# A two-helix minibinder against a fatty acid-binding protein

The binder covers a short helix, a neighbouring loop and nearby strand residues on the muscle fatty acid-binding protein of Culicomorpha. This surface mixes hydrophobic side chains with serines, threonines and lysines. All structures and changes in binding described here come from computation, not experiment.

Target sequence: MAVWEGKKYKLSDSSNFEEYMKELGVGFLTRKVGNSTYPTVELVKNDDGSFTLNTLSTFKNTSIKFKPGEEFDEETVDGRKVKSVCTFEGENKLVHDQKGDKPTQIVREFKEDEMTAVMTVNNVVCTREEFDEETVDGRKVKSVCTFEGENKLVHDQKGDKPTQIVREFKEDEMTAVMTVNNVVCTRTYKLAA

Starting binder: PRDVTGWSAEEILPFFLRELKRNLDRGEYYMKNGVSQGVLSAFQAKMARDVRYYIEQYEKALQ

Modelled complex:
Amino acid sequence: MAVWEGKKYKLSDSSNFEEYMKELGVGFLTRKVGNSTYPTVELVKNDDGSFTLNTLSTFKNTSIKFKPGEEFDEETVDGRKVKSVCTFEGENKLVHDQKGDKPTQIVREFKEDEMTAVMTVNNVVCTREEFDEETVDGRKVKSVCTFEGENKLVHDQKGDKPTQIVREFKEDEMTAVMTVNNVVCTRTYKLAA
Amino acid sequence: PRDVTGWSAEEILPFFLRELKRNLDRGEYYMKNGVSQGVLSAFQAKMARDVRYYIEQYEKALQ
Repeated sequence: MAVWEGKKYKLSDSSNFEEYMKELGVGFLTRKVGNSTYPTVELVKNDDGSFTLNTLSTFKNTSIKFKPGEEFDEETVDGRKVKSVCTFEGENKLVHDQKGDKPTQIVREFKEDEMTAVMTVNNVVCTREEFDEETVDGRKVKSVCTFEGENKLVHDQKGDKPTQIVREFKEDEMTAVMTVNNVVCTRTYKLAA
Repeated sequence: PRDVTGWSAEEILPFFLRELKRNLDRGEYYMKNGVSQGVLSAFQAKMARDVRYYIEQYEKALQ
């Protein structure tokens, strides 16, 4: 049973997606829609040995069905009607080639708790990270904690409402500074007996 | 959708961004609260039609 079976991966982060869309010729407002949606991806193995890749969002749901190595007809998210091929490299890396006038490649690597998509058109590369929605609670975001020195913990919560929480520990108090957009909230906790 | 025929691109842009955010937020609310698939599908279809109309008017205004 592959690590991706039965899992849904929600988009948490993107790198260079704006330039990727520009290279595909996607219009300005359509790019705003793209940058504002956080789709969920699900890969399903069908009983007949074919696969279904579902992309679900509040805006639009799409689905492609394929047998590895066999061409199929696809309408891309930007509206091109192309011949496509999907192949696996091992069990967990899906290589998706979209042919036509602007050939693109999307390489998805599925892991236990995340999926990474690397999308290329011409020399423009976009990387998207997606986390397993079922293993993350209501926030459904990637969090990173790092220490700055011995007494300062920086907690970055990524997602559609990026939040940073900086906790500074002192002998008899801790301060937490939470920043969401331009709004800052500070809480001070005193040592209890 | 709101009738934005004849609006300038400068007028449509901020309206579109507010409208897009409001609709995406409502969609997330529906998904979290388990509305029926029929209700969600109808909402998605309406939003897609409205968004397409606004984008068309914006692009026309740039010509």

Mutations are always in the 63-residue binder. Each variant is made from and compared with the baseline, the best design so far.

## Helix 2 and the rim of the interface

Problem: Q44 hydrogen-bonds to the backbone of target S57, and both Q44 and V51 rest against target F59. What does Q44->W + V51->L do?

Solution: The variant is predicted to bind worse. Its position on the target is uncertain. Losing the glutamine's hydrogen bond or crowding target F59 could each be responsible.

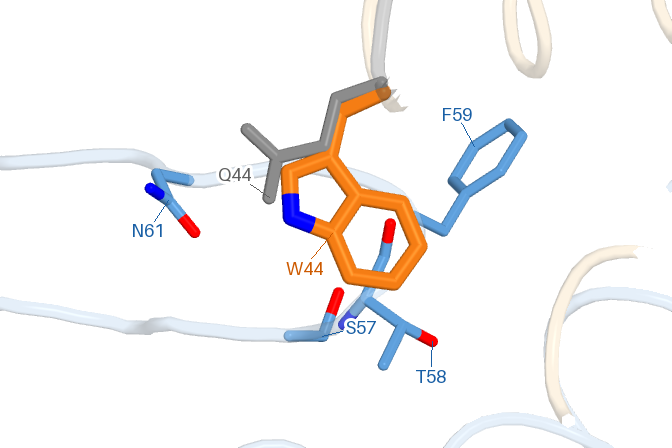
Q44->W near target S57, T58, F59 and N61, overlaid on the baseline pose, with the old side chain gray, the new one orange and target residues blue. Each close-up shows one of several predicted models, with close polar atoms joined by dashes; the description keeps to bonds found in a majority of the models.

Problem: E28 grazes target K10 and T58, while Y58 lies against target F28 and L29. How does E28->Q + Y58->L fare?

Solution: It is predicted to bind far more weakly, with no reliable placement. Removing a charge near the lysine and removing an aromatic ring are both plausible causes.

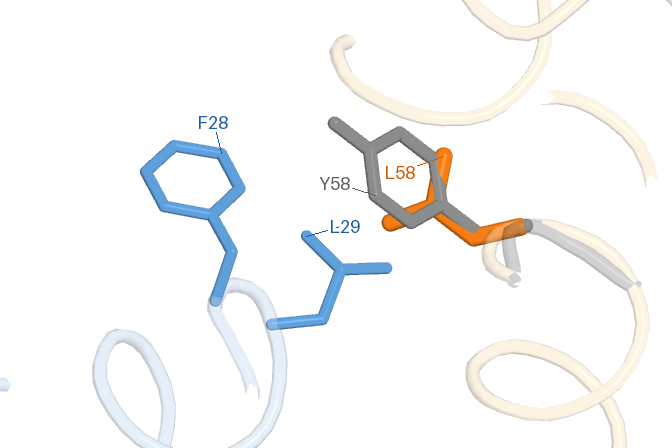
Y58->L on the baseline pose, beside target F28 and L29.

Problem: Q44 bonds to the target's S57 backbone, and E59 only brushes target G27. What follows from Q44->E + E59->Q?

Solution: This pair is predicted to bind much worse, and its contacts cannot be trusted. Glutamate cannot donate a hydrogen bond as glutamine can, which may matter, but neither mutation is isolated.

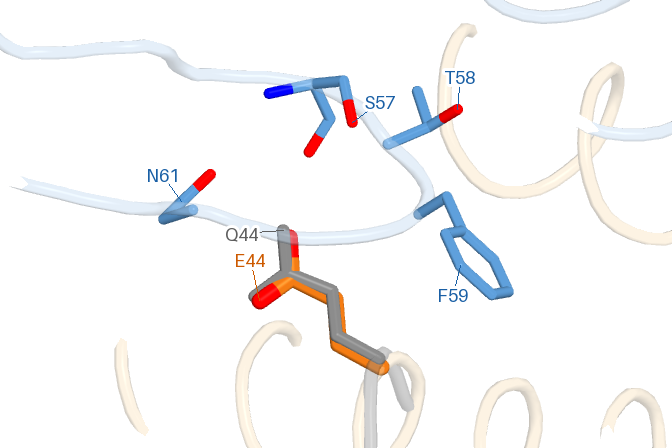
Q44->E on the baseline pose, near target S57, F59 and N61.

Problem: Y58 covers target F28 and L29. What happens with Y58->W alone?

Solution: The tryptophan variant is predicted to bind far more weakly. No dependable pose emerges. Tryptophan is also aromatic, so the site may be sensitive to the ring's size and shape.

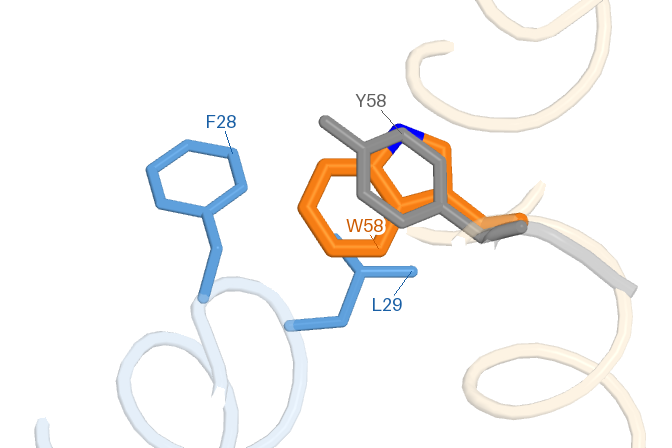
Y58->W on the baseline pose, beside target F28 and L29.

Problem: E59 sits at the rim, just reaching target G27. What is the effect of E59->F?

Solution: The variant is predicted to bind much worse and has no well-defined position. The glutamate's faint contact does not explain so large a loss.

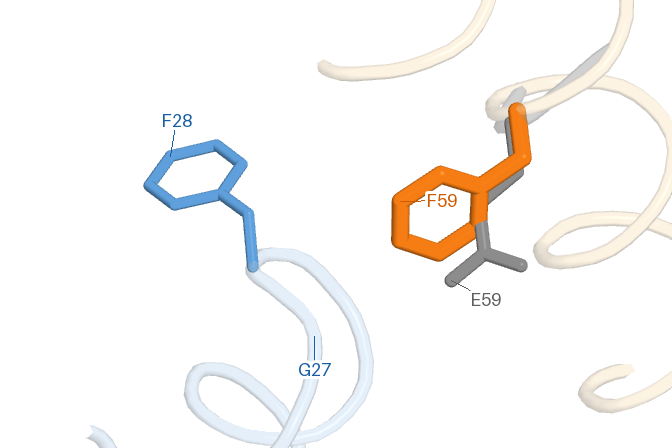
E59->F on the baseline pose, near target G27 and F28.

## The contact faces of both helices

Problem: L20 presses on target V33, and binder G27 is just within reach of target T58. How does L20->I + G27->F compare?

Solution: It is predicted to bind far worse, with an unresolved pose. A ring may not fit where glycine was, or isoleucine's branching may disturb the fit at target V33.

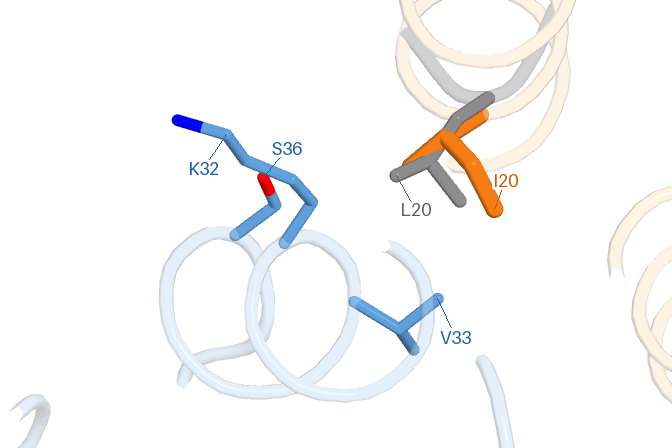
L20->I on the baseline pose, near target K32, V33 and S36.

Problem: V51 leans on target F59. What does V51->I change?

Solution: The variant is predicted to bind about as well, and the baseline stays. I51 only grazes target V33, and the contacts of L13 with target F28 and L24 with target T37 disappear. The extra carbon seems to be tolerated without adding useful packing.

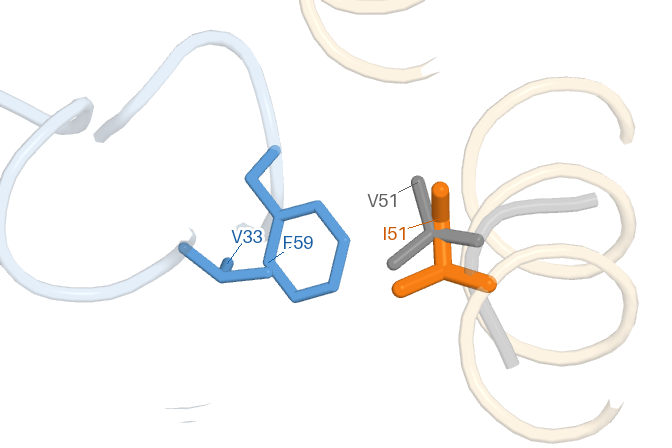
V51->I with target V33 and F59.

Problem: F16 lies across target L29 and V33. What comes of F16->W?

Solution: With tryptophan here, the design is predicted to bind more weakly. Its placement is unreliable, but the larger ring may be too bulky for this stretch of the target helix.

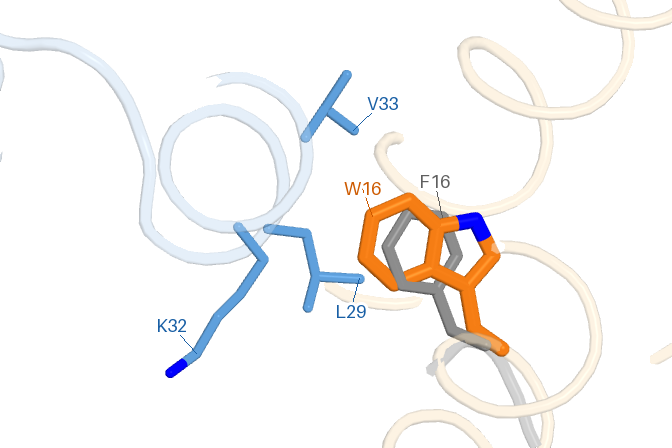
F16->W on the baseline pose, near target L29, K32 and V33.

Problem: Q44 meets target S57 and F59, and Y58 meets target F28 and L29. What about Q44->M + Y58->F?

Solution: The pair is predicted to bind worse, without a trustworthy pose. Both mutations roughly preserve size while removing a polar group, and either loss might count.

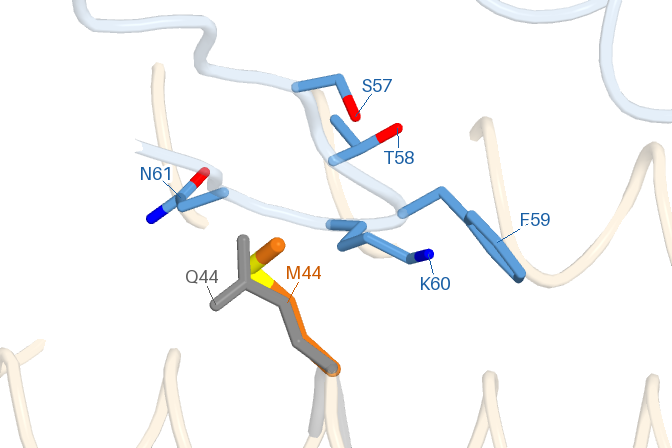
Q44->M on the baseline pose, beside target residues S57 to N61.

Problem: E28 makes glancing contact with target K10 and T58. How does E28->L fare?

Solution: This variant is predicted to bind more weakly, and where it sits is unclear. Like the earlier glutamine, leucine removes a negative charge that may help attract target K10.

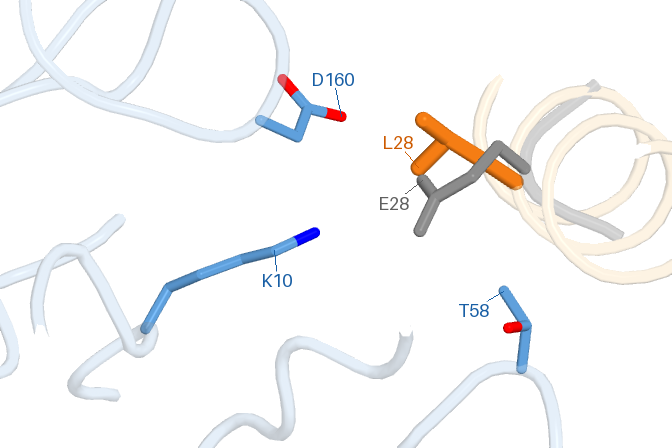
E28->L on the baseline pose, near target K10, T58 and D160.

Problem: Q44 pairs a hydrogen bond to target S57 with contact on target F59. What does Q44->Y do alone?

Solution: The variant is predicted to bind far worse, and no convincing arrangement appears. Every variant replacing Q44 has lost ground, although only this one isolates the position. The loop probably suits glutamine's particular reach and amide group.

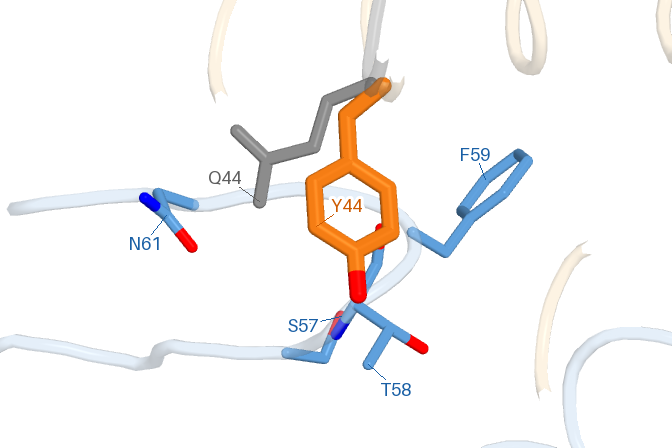
Q44->Y on the baseline pose, near target S57, F59 and N61.

Problem: M31 rests on target T58. What is the result of M31->Q?

Solution: Predicted binding is about the same, so the baseline stands. Q31 only skims target T58, the binder shifts, and L24 and I55 lose touch with target T37 and T30, respectively. The methionine's contact appears dispensable.

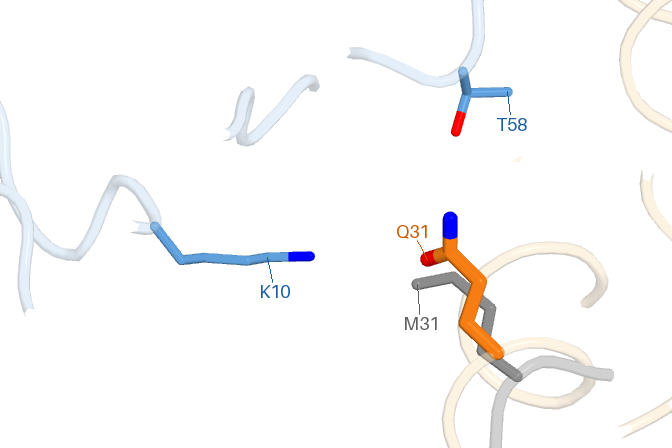
M31->Q near target K10 and T58, with the old binder overlaid on the new pose.

## Along helix 1

Problem: L13 touches target F28, while R52 has no lasting contact with the target. What does L13->V + R52->Q do?

Solution: It is predicted to bind far more tightly and becomes the baseline. V13 still touches target F28 and Q52 makes no lasting contact, so the contacts do not explain the gain. A smaller residue may seat better, or losing a positive charge may help near this lysine-bearing surface.

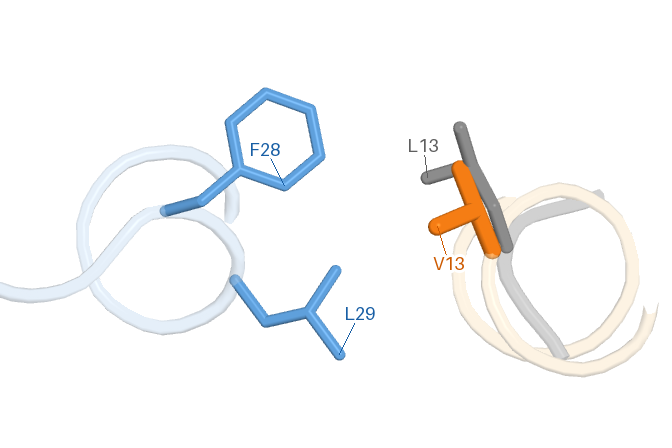
L13->V with target F28 and L29.

Problem: V13 now meets target F28, and binder G27 lies at the edge of target T58. How does V13->L + G27->A compare?

Solution: The variant is predicted to bind much more weakly. L13 keeps the contact with target F28, A27 presses on target T58, and L24 reaches target F59, so added contact is no guarantee of improvement. The result fits a preference for valine at 13, glycine at 27, or both.

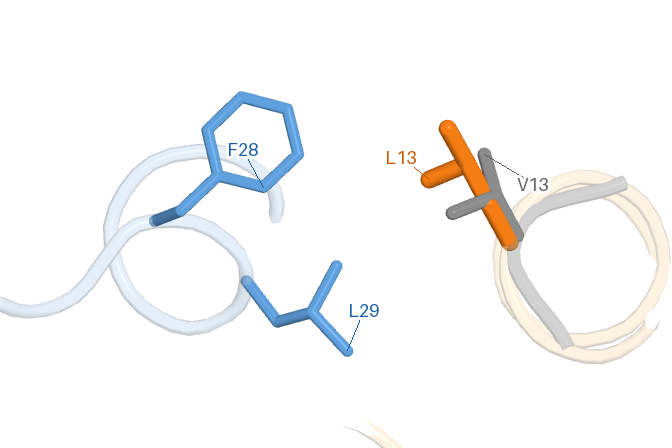
V13->L near target F28 and L29, with the old binder overlaid on the new pose.

Problem: L24 lies against target S36 and T37. What happens with L24->N?

Solution: The asparagine variant is predicted to bind better, and it is carried forward. N24 hydrogen-bonds to the backbone and side chain of target S36 and to target T58. M31 gains contact with target S57 and Q44 with target F59, while V51 leaves F59. An amide likely suits this hydroxyl-rich spot because it satisfies polar groups that leucine only covers.

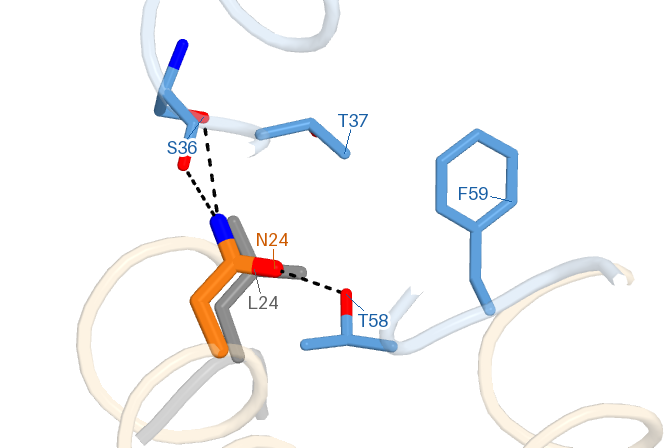
L24->N with target S36, T37, T58 and F59.

## The target's loop and the start of its helix

Problem: L40 has no persistent target contact, and I55 sits against target L29 and T30. What follows from L40->F + I55->E?

Solution: This pair is predicted to bind more tightly, making it the new baseline. F40 reaches target T58. E55 lies against target G27 and L29 and hydrogen-bonds to the backbone of F28, L29 and T30, as well as to the T30 side chain. A helix's first turn has free backbone NH groups, so the carboxylate probably caps it, though F40 may share the credit.

Elsewhere, A48 gains contact with target F59, and V51 with target T30 and V33. N24 and M47 lose their links to target T58, and E28 loses a salt bridge to target K10.

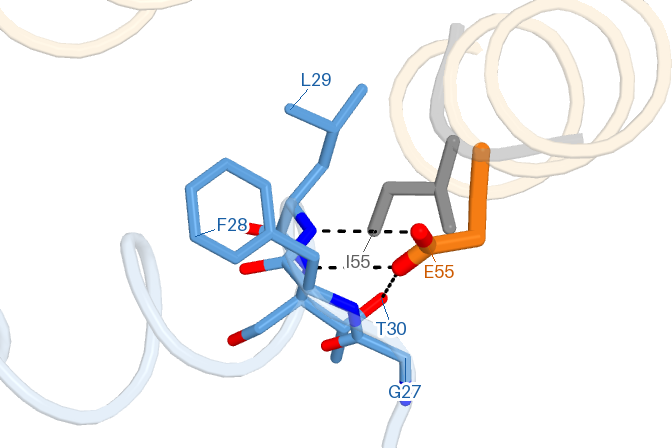
I55->E near target G27, F28, L29 and T30, with the old binder overlaid on the new pose.

Problem: M31 touches target S57 and T58. What is the effect of M31->R?

Solution: The variant is predicted to bind about equally well and is not kept. R31 gives up those contacts and brings its positive charge near target K10. As with glutamine, the lack of a clear penalty suggests a tolerant position.

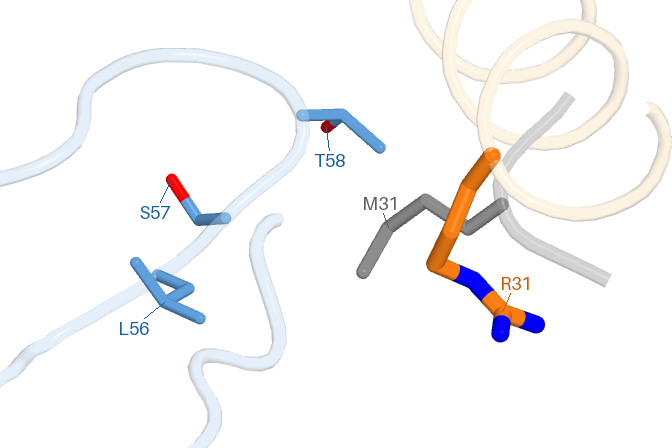
M31->R with target L56, S57 and T58.

Problem: E55 hydrogen-bonds to the first turn of the target helix. What does E55->L do?

Solution: The leucine variant is predicted to bind worse, so E55 stays. L55 keeps only the contact with target L29, and the binder shifts. L20 loses target K32, and V51 loses target T30 and V33. V13 gains target L29, and the links from N24 to target T58 and E28 to target K10 return, evidently without compensating. Since F40 is unchanged, this supports a contribution from the glutamate's hydrogen bonds.

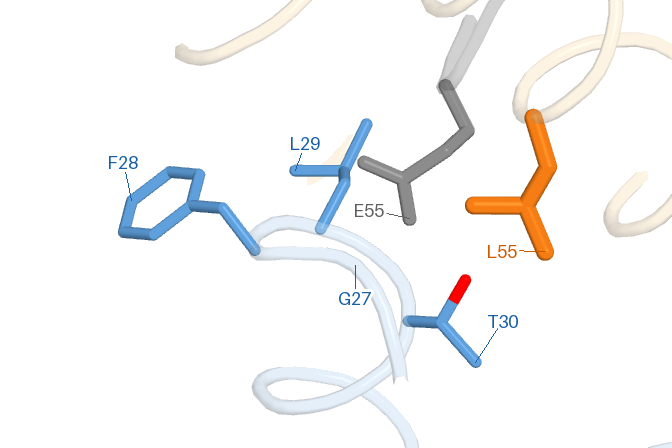
E55->L with target G27, F28, L29 and T30.

## The overall design

The best design carries L13->V + L24->N + L40->F + R52->Q + I55->E. It is predicted to bind far better than the starting binder, with a confidently modelled interface.

Final binder: PRDVTGWSAEEIVPFFLRELKRNNDRGEYYMKNGVSQGVFSAFQAKMARDVQYYEEQYEKALQ

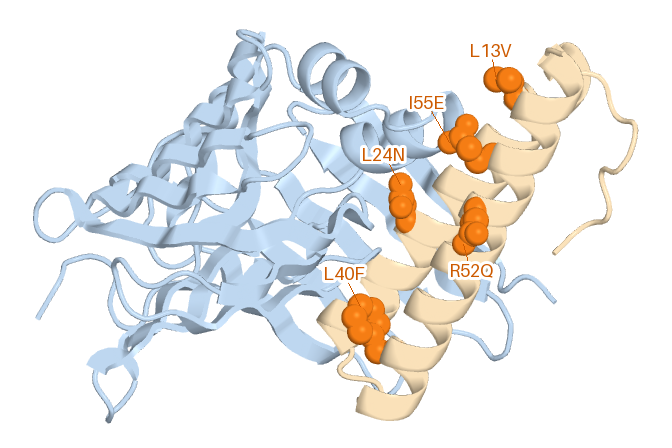
The final complex, with the target pale blue, the binder pale orange and side chains that differ from the start as orange spheres.

## What this target wants from a binder

The predictions favor closely fitted hydrophobic side chains along the target helix. Binder V13 and Y58 cover target F28, F16 spans L29 and V33, L17 and L20 meet K32, and V51 meets T30 and V33. At the target loop, binder M47 and A48 rest on F59, and F40 on T58. The separate contributions of V13, F40 and Q52 remain unresolved.

They also favor polar side chains where the target offers backbone partners: binder glutamate at 55 for the helix's first turn, asparagine at 24 for S36, and glutamine at 44 for S57 and, in the final model, N61.

Binder position 31 tolerates glutamine or arginine, and 51 tolerates isoleucine, without predicted gain. The predictions argue against tryptophan at 16 or 58, tyrosine at 44, and hydrophobic replacements for the glutamates at 28, 55 and 59. Enlarging binder G27 also looks risky, although it was only tried alongside other mutations.